The target is DNA polymerase IV 2 from an unclassified Arthrobacter, possibly a single domain of it.

Target sequence: MDDTPWVARGHSRETTFQHDLTDPAEVEDAVRELAAHVLEDVVAEGRPVIGLTLKVRYAPFLTTTQGRKIPETFDRDEILARALDLAAGIEAGRPIRLLGLRAEMAMPGDARKGHTPTRGGW

Starting minibinder: NITINYGMSFDEFMKALAPLAREYLDYLLKENGGKLTKKVIMKFIEFVAEDILDWLRDNYYLKDDQ

Here is the predicted structure of the unmutated complex.
């Protein structure tokens, strides 16, 4: 069903909350939920993660992004831990309108030898 | 809550982005006395472009200046 002519380089999800988040526990839970969905997308793609970027929009429209390169990995626990490291930089007590997470994957260069990238995965 | 999956088609992504972009434009106009100045227009364009670039980075290879 995917007819794009290009290979996906990353997977991102972002959520705009109906009610701004102020409770640090709710913020952490939202980051964990985003990470879980992004990890499902990465697993389906089948290439290792090499970077994460956390997007935070404080109410109403103050948007920040913070990214981190990570050693190439498929390990879901490691990826979640790195997402939570990024979340530790979120300013406590400020209402949060939107959170987003992007996982950048390694280029499929080595996999190209026997792989057709137009399928949107392996 | 409204969740945008950046793996959606470009048409679906633009459809999902439109209400967020409109909300930002309304905010910018309110902050600028209802005036559609060049400054407001450029901020609006930058906001939209940043999200489109993010979609492109997820879905297409962008080679930076190398």
């Amino acid at each position: 069903m995917d007819d794009t002519p290009w290979v996906a380089r990353g997977h991102s999800r972002e959520t705009t909350f109906q009610h701004d988040l102020t409770d640090p526990a709710e913020v952490e839970d939202a980051v964990r939920e985003l990470a879980a969905h992004v990890l499902e997308d990465v697993v389906a793609e089948g290439r290792p993660v090499i970077g994460l970027t956390l997007k935070v929009r404080y109410a109403p429209f103050l948007t920040t992004t913070q990214g981190r390169k990570i050693p190439e990995t498929f390990d879901r626990d490691e990826i979640l831990a790195r997402a939570l490291d990024l979340a530790a930089g979120i300013e406590a007590g400020r209402p949060i309108r939107l959170l987003g997470l992007r996982a950048e994957m390694a280029m499929p260069g080595d996999a190209r030898k026997g792989h057709t990238p137009t399928r949107g995965g392996w | 809550n409204i969740t945008i999956n950046y793996g959606m088609s470009f048409d679906e992504f633009m459809k999902a982005l439109a209400p967020l972009a409109r909300e930002y434009l309304d905010y910018l106009l309110k902050e600028n006395g209802g005036k559609l100045t060049k400054k407001v227009i450029m901020k609006f364009i930058e906001f939209v472009a940043e999200d489109i670039l993010d979609w492109l980075r997820d879905n297409y290879y962008l080679k930076d200046d190398q």

All structures and binding verdicts here are computed predictions, with no experiment behind them.

The first variant makes three changes: N5D, N59R and L62F. In the starting binder, Asn5 on the first strand rests against target Arg13, Asn59 on the second strand grazes target Trp6 and Val7, and loop residue Leu62 has no steady partner. Quick pass on the trio: it seems to help predicted binding. Asp5 adds a salt bridge to target Arg13, despite lying near the like charge of target Asp41. Arg59 settles against target Trp6, and Phe62 against target Val7. Charge pairing and added packing could both contribute, so no single change gets the credit. All three carry forward.

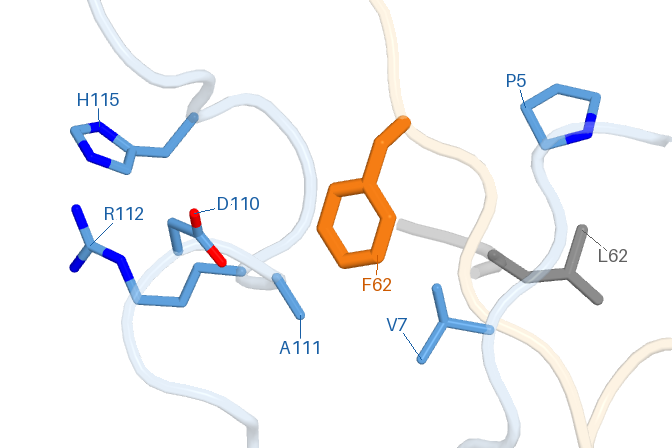
L62F near target Pro5, Val7 and Ala111, with the old binder laid onto the new pose, the old side chain gray, the new one orange and target residues blue. Each close-up shows one of several predicted models, with close polar atoms joined by dashes; the text follows the consensus of the predictions, so the two can differ.

N1F replaces the binder's first residue, an asparagine that lies against target Thr15 and Phe17 and hydrogen-bonds to the backbone of target Gln18. The verdict on this variant: predicted binding is greatly impaired relative to the best design so far. Phe1 keeps the packing but cannot make the side-chain hydrogen bond, and binder Arg59 loses its contact with target Trp6. The polar amide probably matters more here than extra hydrophobic surface. Asn1 stays.

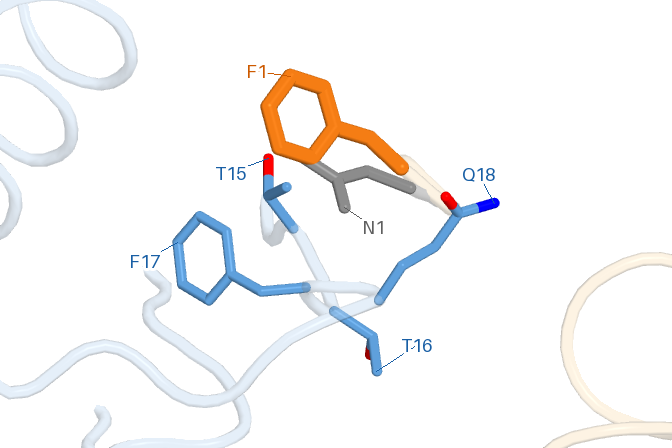
N1F beside target Thr15, Phe17 and Gln18.

N1Q comes with T3L. Binder Asn1 holds target Thr15, Phe17 and Gln18, while binder Thr3 hydrogen-bonds to target Thr15. Flagging this pair as probably far looser, in the model, than the best design so far. The pose moves, both hydrogen bonds disappear, and the new residues only brush the target. Glutamine may place its amide too far out, and leucine lacks threonine's hydroxyl. Neither is kept.

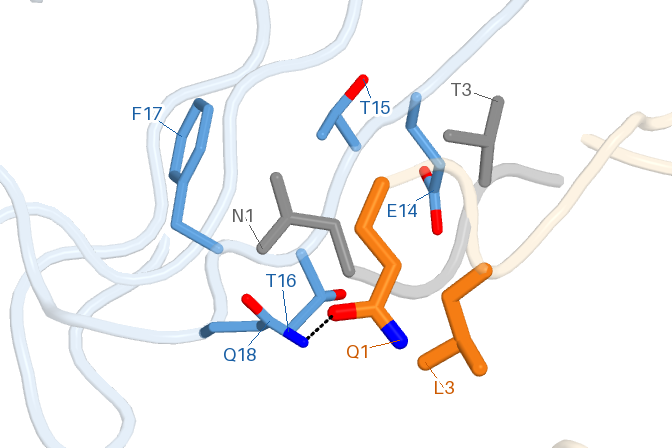
N1Q and T3L along target residues Glu14 to Gln18.

D51Q alters the binder's second helix, where Asp51 forms a salt bridge with target Lys55 but also sits near the negative charge of target Glu14. On a quick pass, the change seems to help modelled binding. Gln51 still engages target Lys55, now through a hydrogen bond. The neutral amide likely removes repulsion from target Glu14, and that relief appears to outweigh the lost salt bridge. Gln51 joins the best design so far.

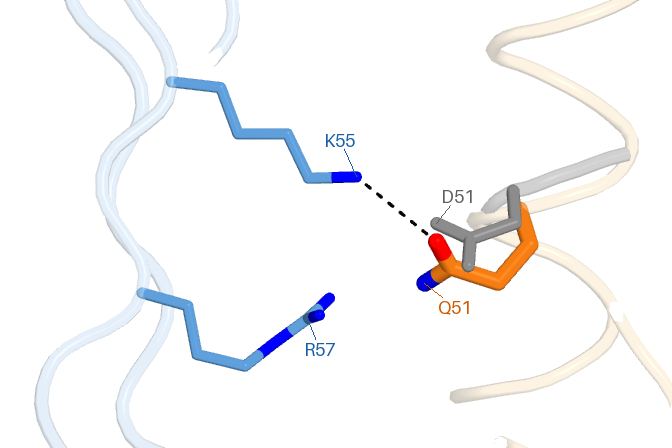
D51Q with target Lys55 and Arg57.

The next variant combines E23I, R59Q and F62L. Glu23, on the binder's first helix, touches target Phe61 and pairs with target Arg97. Binder Arg59 and Phe62 lean on target Trp6 and Val7, respectively. Computed verdict for this entry: a severely impaired binder. Ile23 keeps the ring contact but loses the salt bridge, while Gln59 and Leu62 make only glancing contacts. Lost charge pairing and smaller packing surfaces may share the blame. All three changes are dropped.

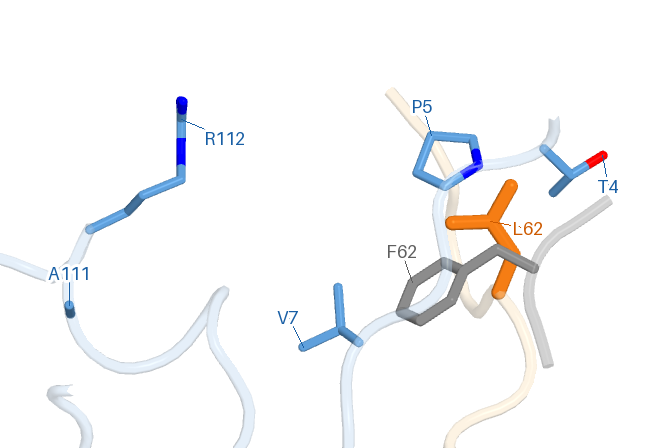
F62L near target Pro5, Val7 and Ala111.

D5F, Y24F and F62L arrive together. Binder Asp5 pairs with target Arg13, binder Tyr24 meets target Phe61 from the first helix, and binder Phe62 covers target Val7. Flagging the set: expected to be much looser than the best design so far. The binder can no longer be placed reliably, so there are no new contacts to read. Losing the salt bridge is one plausible cause among several, and the variant is set aside.

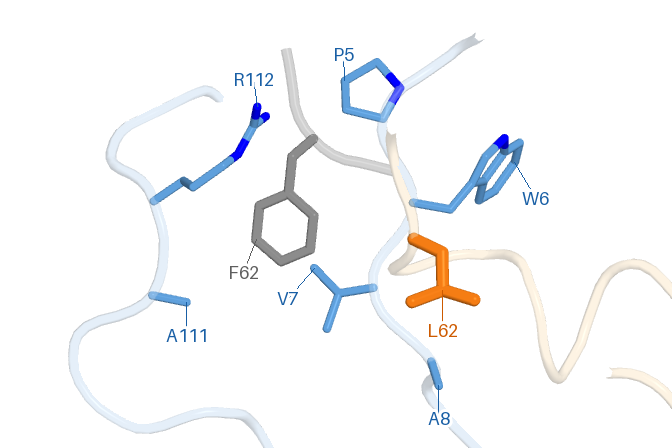
F62L near target Pro5, Trp6 and Val7, with the variant laid onto the earlier design's pose.

D5P changes only the binder aspartate that pairs with target Arg13. Quick pass on D5P: it seems to hurt predicted binding badly. No dependable pose emerges. Proline removes the charge and also fits poorly in a strand, so it may disturb the flanking backbone hydrogen bonds from binder Ile4 and Tyr6 to target Glu14 and Ser12. Asp5 stays.

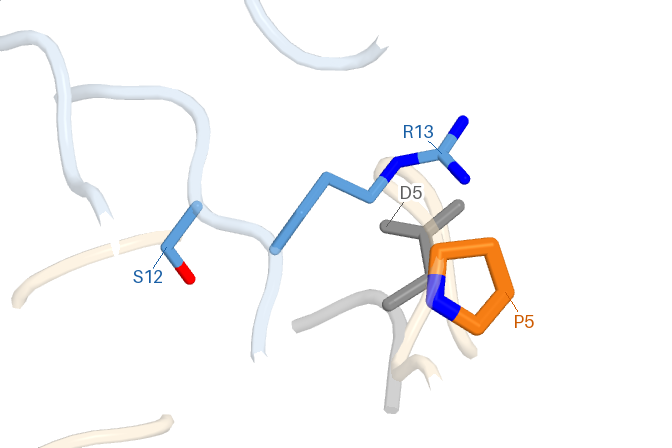
D5P beside target Ser12 and Arg13.

Y6F and Y24H replace two binder tyrosines. Tyr6, just past the first strand, lies against target Ser12 and Glu14, sharing a backbone hydrogen bond with the serine and another hydrogen bond with the glutamate. Tyr24 touches target Phe61. The predicted verdict on this variant is a much weaker binder. Phe6 keeps its packing and backbone bond but loses the hydrogen bond to target Glu14. His24 still meets target Phe61, yet the binder shifts, pulling its Leu20, Glu23 and Phe47 off that ring and bringing its Asp54 near the like charge of target Glu14. Either the missing hydroxyl or the smaller ring could be responsible. Both tyrosines stay.

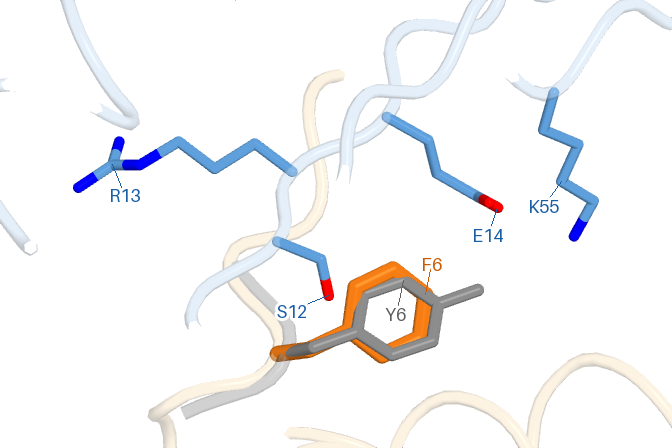
Y6F among target Ser12, Glu14 and Lys55.

L20Q is paired with F62Y. Leu20, on the binder's first helix, contacts target Phe61, and binder Phe62 contacts target Val7. Flagging these two as probably tighter, by prediction, than the best design so far. Gln20 hydrogen-bonds to target Glu14 and Arg57, a mixed-charge pair that suits an amide able to both donate and accept. Tyr62 keeps target Val7, reaches target Ala111 and Pro117, and makes a backbone hydrogen bond with target Pro5. Together these gains apparently outweigh two losses: binder Asp54's salt bridge to target Lys55 and binder Tyr60's contact with target Ala8. Both changes carry forward.

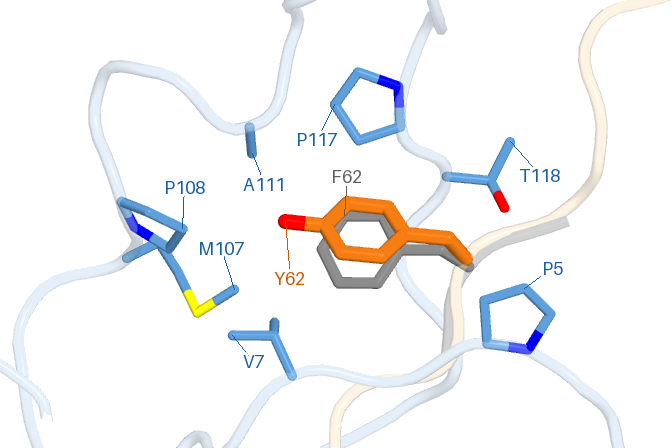
F62Y among target Pro5, Val7, Ala111 and Pro117.

D5E adds one methylene to the binder acid that pairs with target Arg13. A quick pass suggests that it sharply hurts predicted binding. Glu5 keeps the salt bridge and no longer sits close to target Asp41, so the local contacts do not explain the result. Elsewhere, binder Gln20 loses its hydrogen bond to target Glu14, and binder Asp58 loses bonds to the backbone of target Gly10 and Ser12. The extra length may be accommodated at their expense. Asp5 is retained.

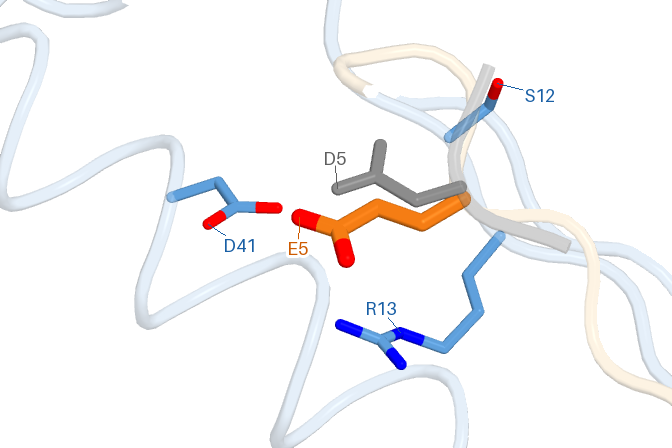
D5E with target Ser12, Arg13 and Asp41.

Y6E and D54Y come next. Binder Tyr6 bonds to target Ser12 and Glu14, while Asp54 on the binder's second helix now only skims target Lys55 and Trp122. Verdict for this entry: heavily impaired, as computed. The model finds no trustworthy placement. Glu6 would give up the ring and put a negative charge beside target Glu14, a likely penalty, though the bulk of Tyr54 may also matter. Neither change is kept.

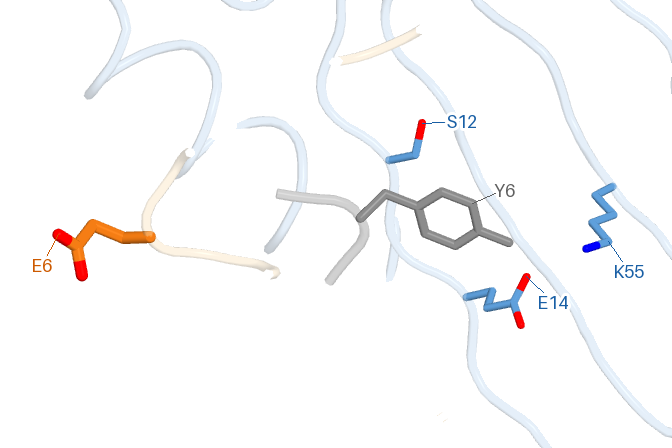
Y6E near target Ser12, Glu14 and Lys55, with the variant laid onto the earlier design's pose.

N1L, E23D and R59N alter three binder sites: Asn1 bonds to target Gln18, Glu23 touches target Phe61, and Arg59 lies on target Trp6. Flagging the combination: predicted to be far looser than the best design so far. Leu1 still packs but lacks the hydrogen bond, Asp23 keeps its ring contact, and Asn59 leaves target Trp6. As the pose moves, the backbone bond to target Val7 passes from binder Tyr60 to binder Tyr61, suggesting that the second strand slips by one residue. The variant is dropped.

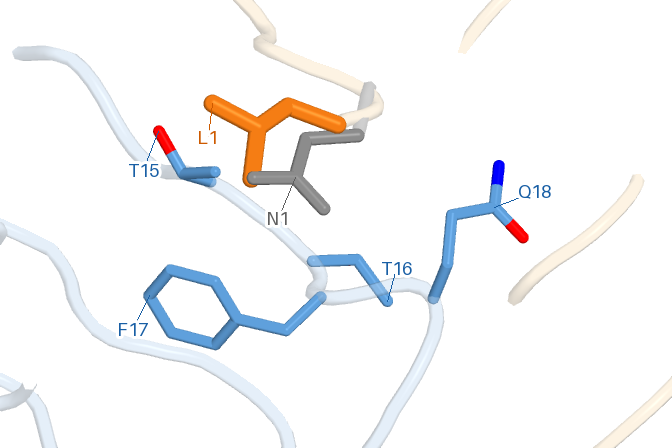
N1L beside target Thr15, Phe17 and Gln18.

D5Y puts an aromatic ring in place of the binder acid facing target Arg13. Quick pass on D5Y: modelled binding seems to suffer greatly. Tyr5 lies against the arginine but cannot form a salt bridge. The binder shifts, and its Tyr6 gives up side-chain contacts with target Ser12 and Glu14 for target His11. A short acid probably holds this stretch in place better than a bulky ring. Asp5 stays.

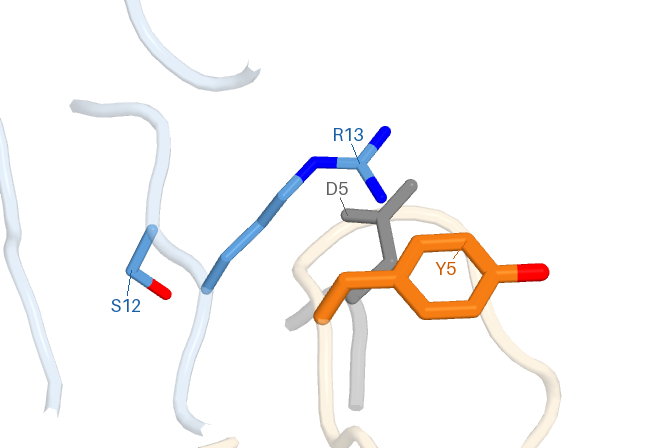
D5Y next to target Ser12 and Arg13.

N1L is now combined with D5M, replacing the binder residues that bond to target Gln18 and Arg13. The computed verdict: a much poorer binder, with no reliable pose. Two hydrophobic side chains cannot reproduce those polar links, which may leave the first strand poorly anchored at both ends. Neither is adopted.

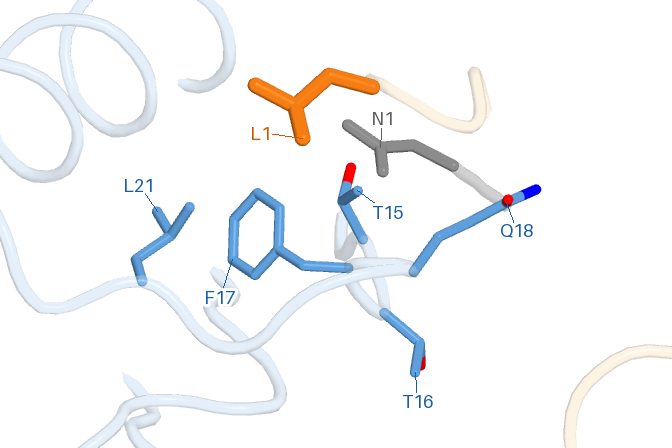
N1L with target Thr15, Phe17, Gln18 and Leu21.

I4Q comes with Y27E. Binder Ile4 meets target Glu14 through both packing and a backbone hydrogen bond, and Tyr27 on the binder's first helix covers target Pro60 and Phe61. Flagging this pair as probably much looser in prediction than the best design so far. The placement is too uncertain to show contacts. Polar replacements likely weaken the packing, though the two effects cannot be separated. Ile4 and Tyr27 stay.

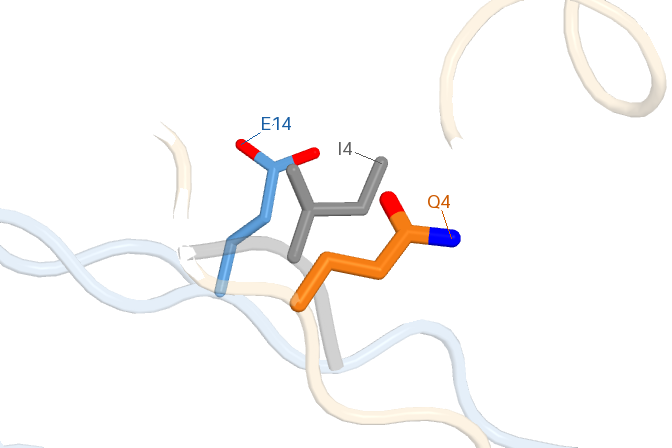
I4Q beside target Glu14.

E23D, Y24F and Y61F each trim a binder side chain. Glu23 and Tyr24 touch target Phe61, while Tyr61 on the binder's second strand rests on target Thr4 and Trp6. On a quick pass, the set seems to hurt predicted binding severely. Both helix positions keep their contact, but the binder's new Phe61 only grazes target Thr4, and binder Tyr62 loses its backbone bond to target Pro5. This hints at loosening around the second strand's end, although Y61F is not tested alone. None is kept.

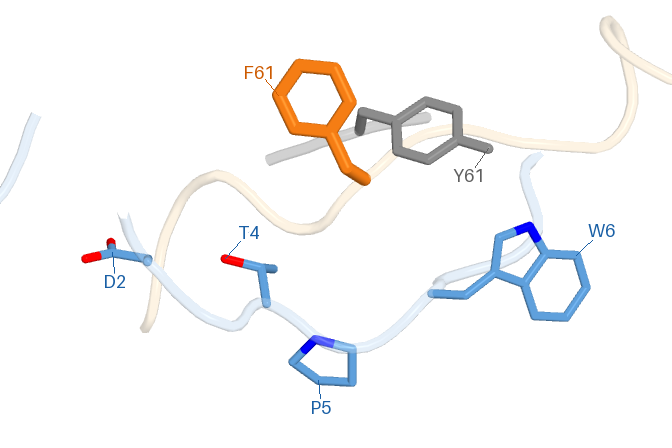
Y61F near target Thr4, Pro5 and Trp6.

The best design overall carries N5D, L20Q, D51Q, N59R and L62Y, the last by way of phenylalanine. It is predicted to bind far better than the start, with a confidently modelled interface.

Final sequence: NITIDYGMSFDEFMKALAPQAREYLDYLLKENGGKLTKKVIMKFIEFVAEQILDWLRDRYYYKDDQ

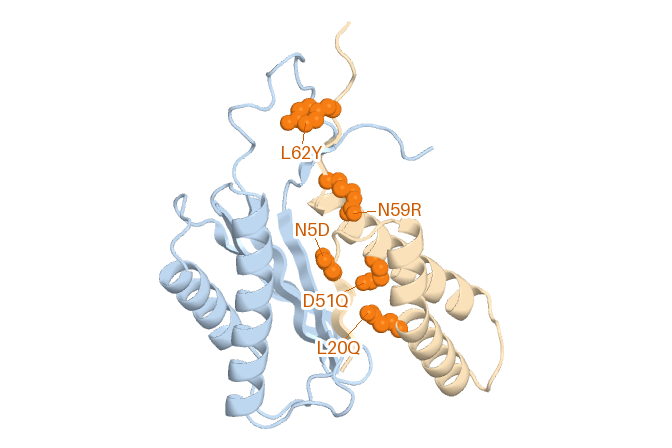
The whole final complex, with the target pale blue, the binder pale orange and side chains that differ from the start as orange spheres.

Against this target, the predictions favor a binder that pairs backbone to backbone along two stretches. Binder Ile2, Ile4 and Tyr6 follow target Thr16, Glu14 and Ser12, while binder Asp58, Tyr60 and Tyr62 follow target Gly10 back to Pro5. Binder Asp58 also forms a salt bridge with target Arg102, though it is never varied.

Along the first stretch, the preferred binder side chains are a short amide at position 1 for the backbone of target Gln18, aspartate at 5 for target Arg13, and probably tyrosine at 6 for target Glu14. Along the second, combined changes point to large side chains: arginine at 59 and tyrosine at 61 against target Trp6, and an aromatic residue at 62 against target Val7. On the helices, binder Tyr24, Tyr27 and Phe47 gather around target Phe61. Neutral glutamine appears to suit the mixed charges of target Glu14, Lys55 and Arg57, a preference isolated at binder position 51 and suggested at 20.

The predictions disfavor phenylalanine at binder position 1, and proline, tyrosine or even the slightly longer glutamate at 5. Variants that shrink binder positions 59 or 62, or replace its interface tyrosines, also fare much worse, though each of those carries other changes too.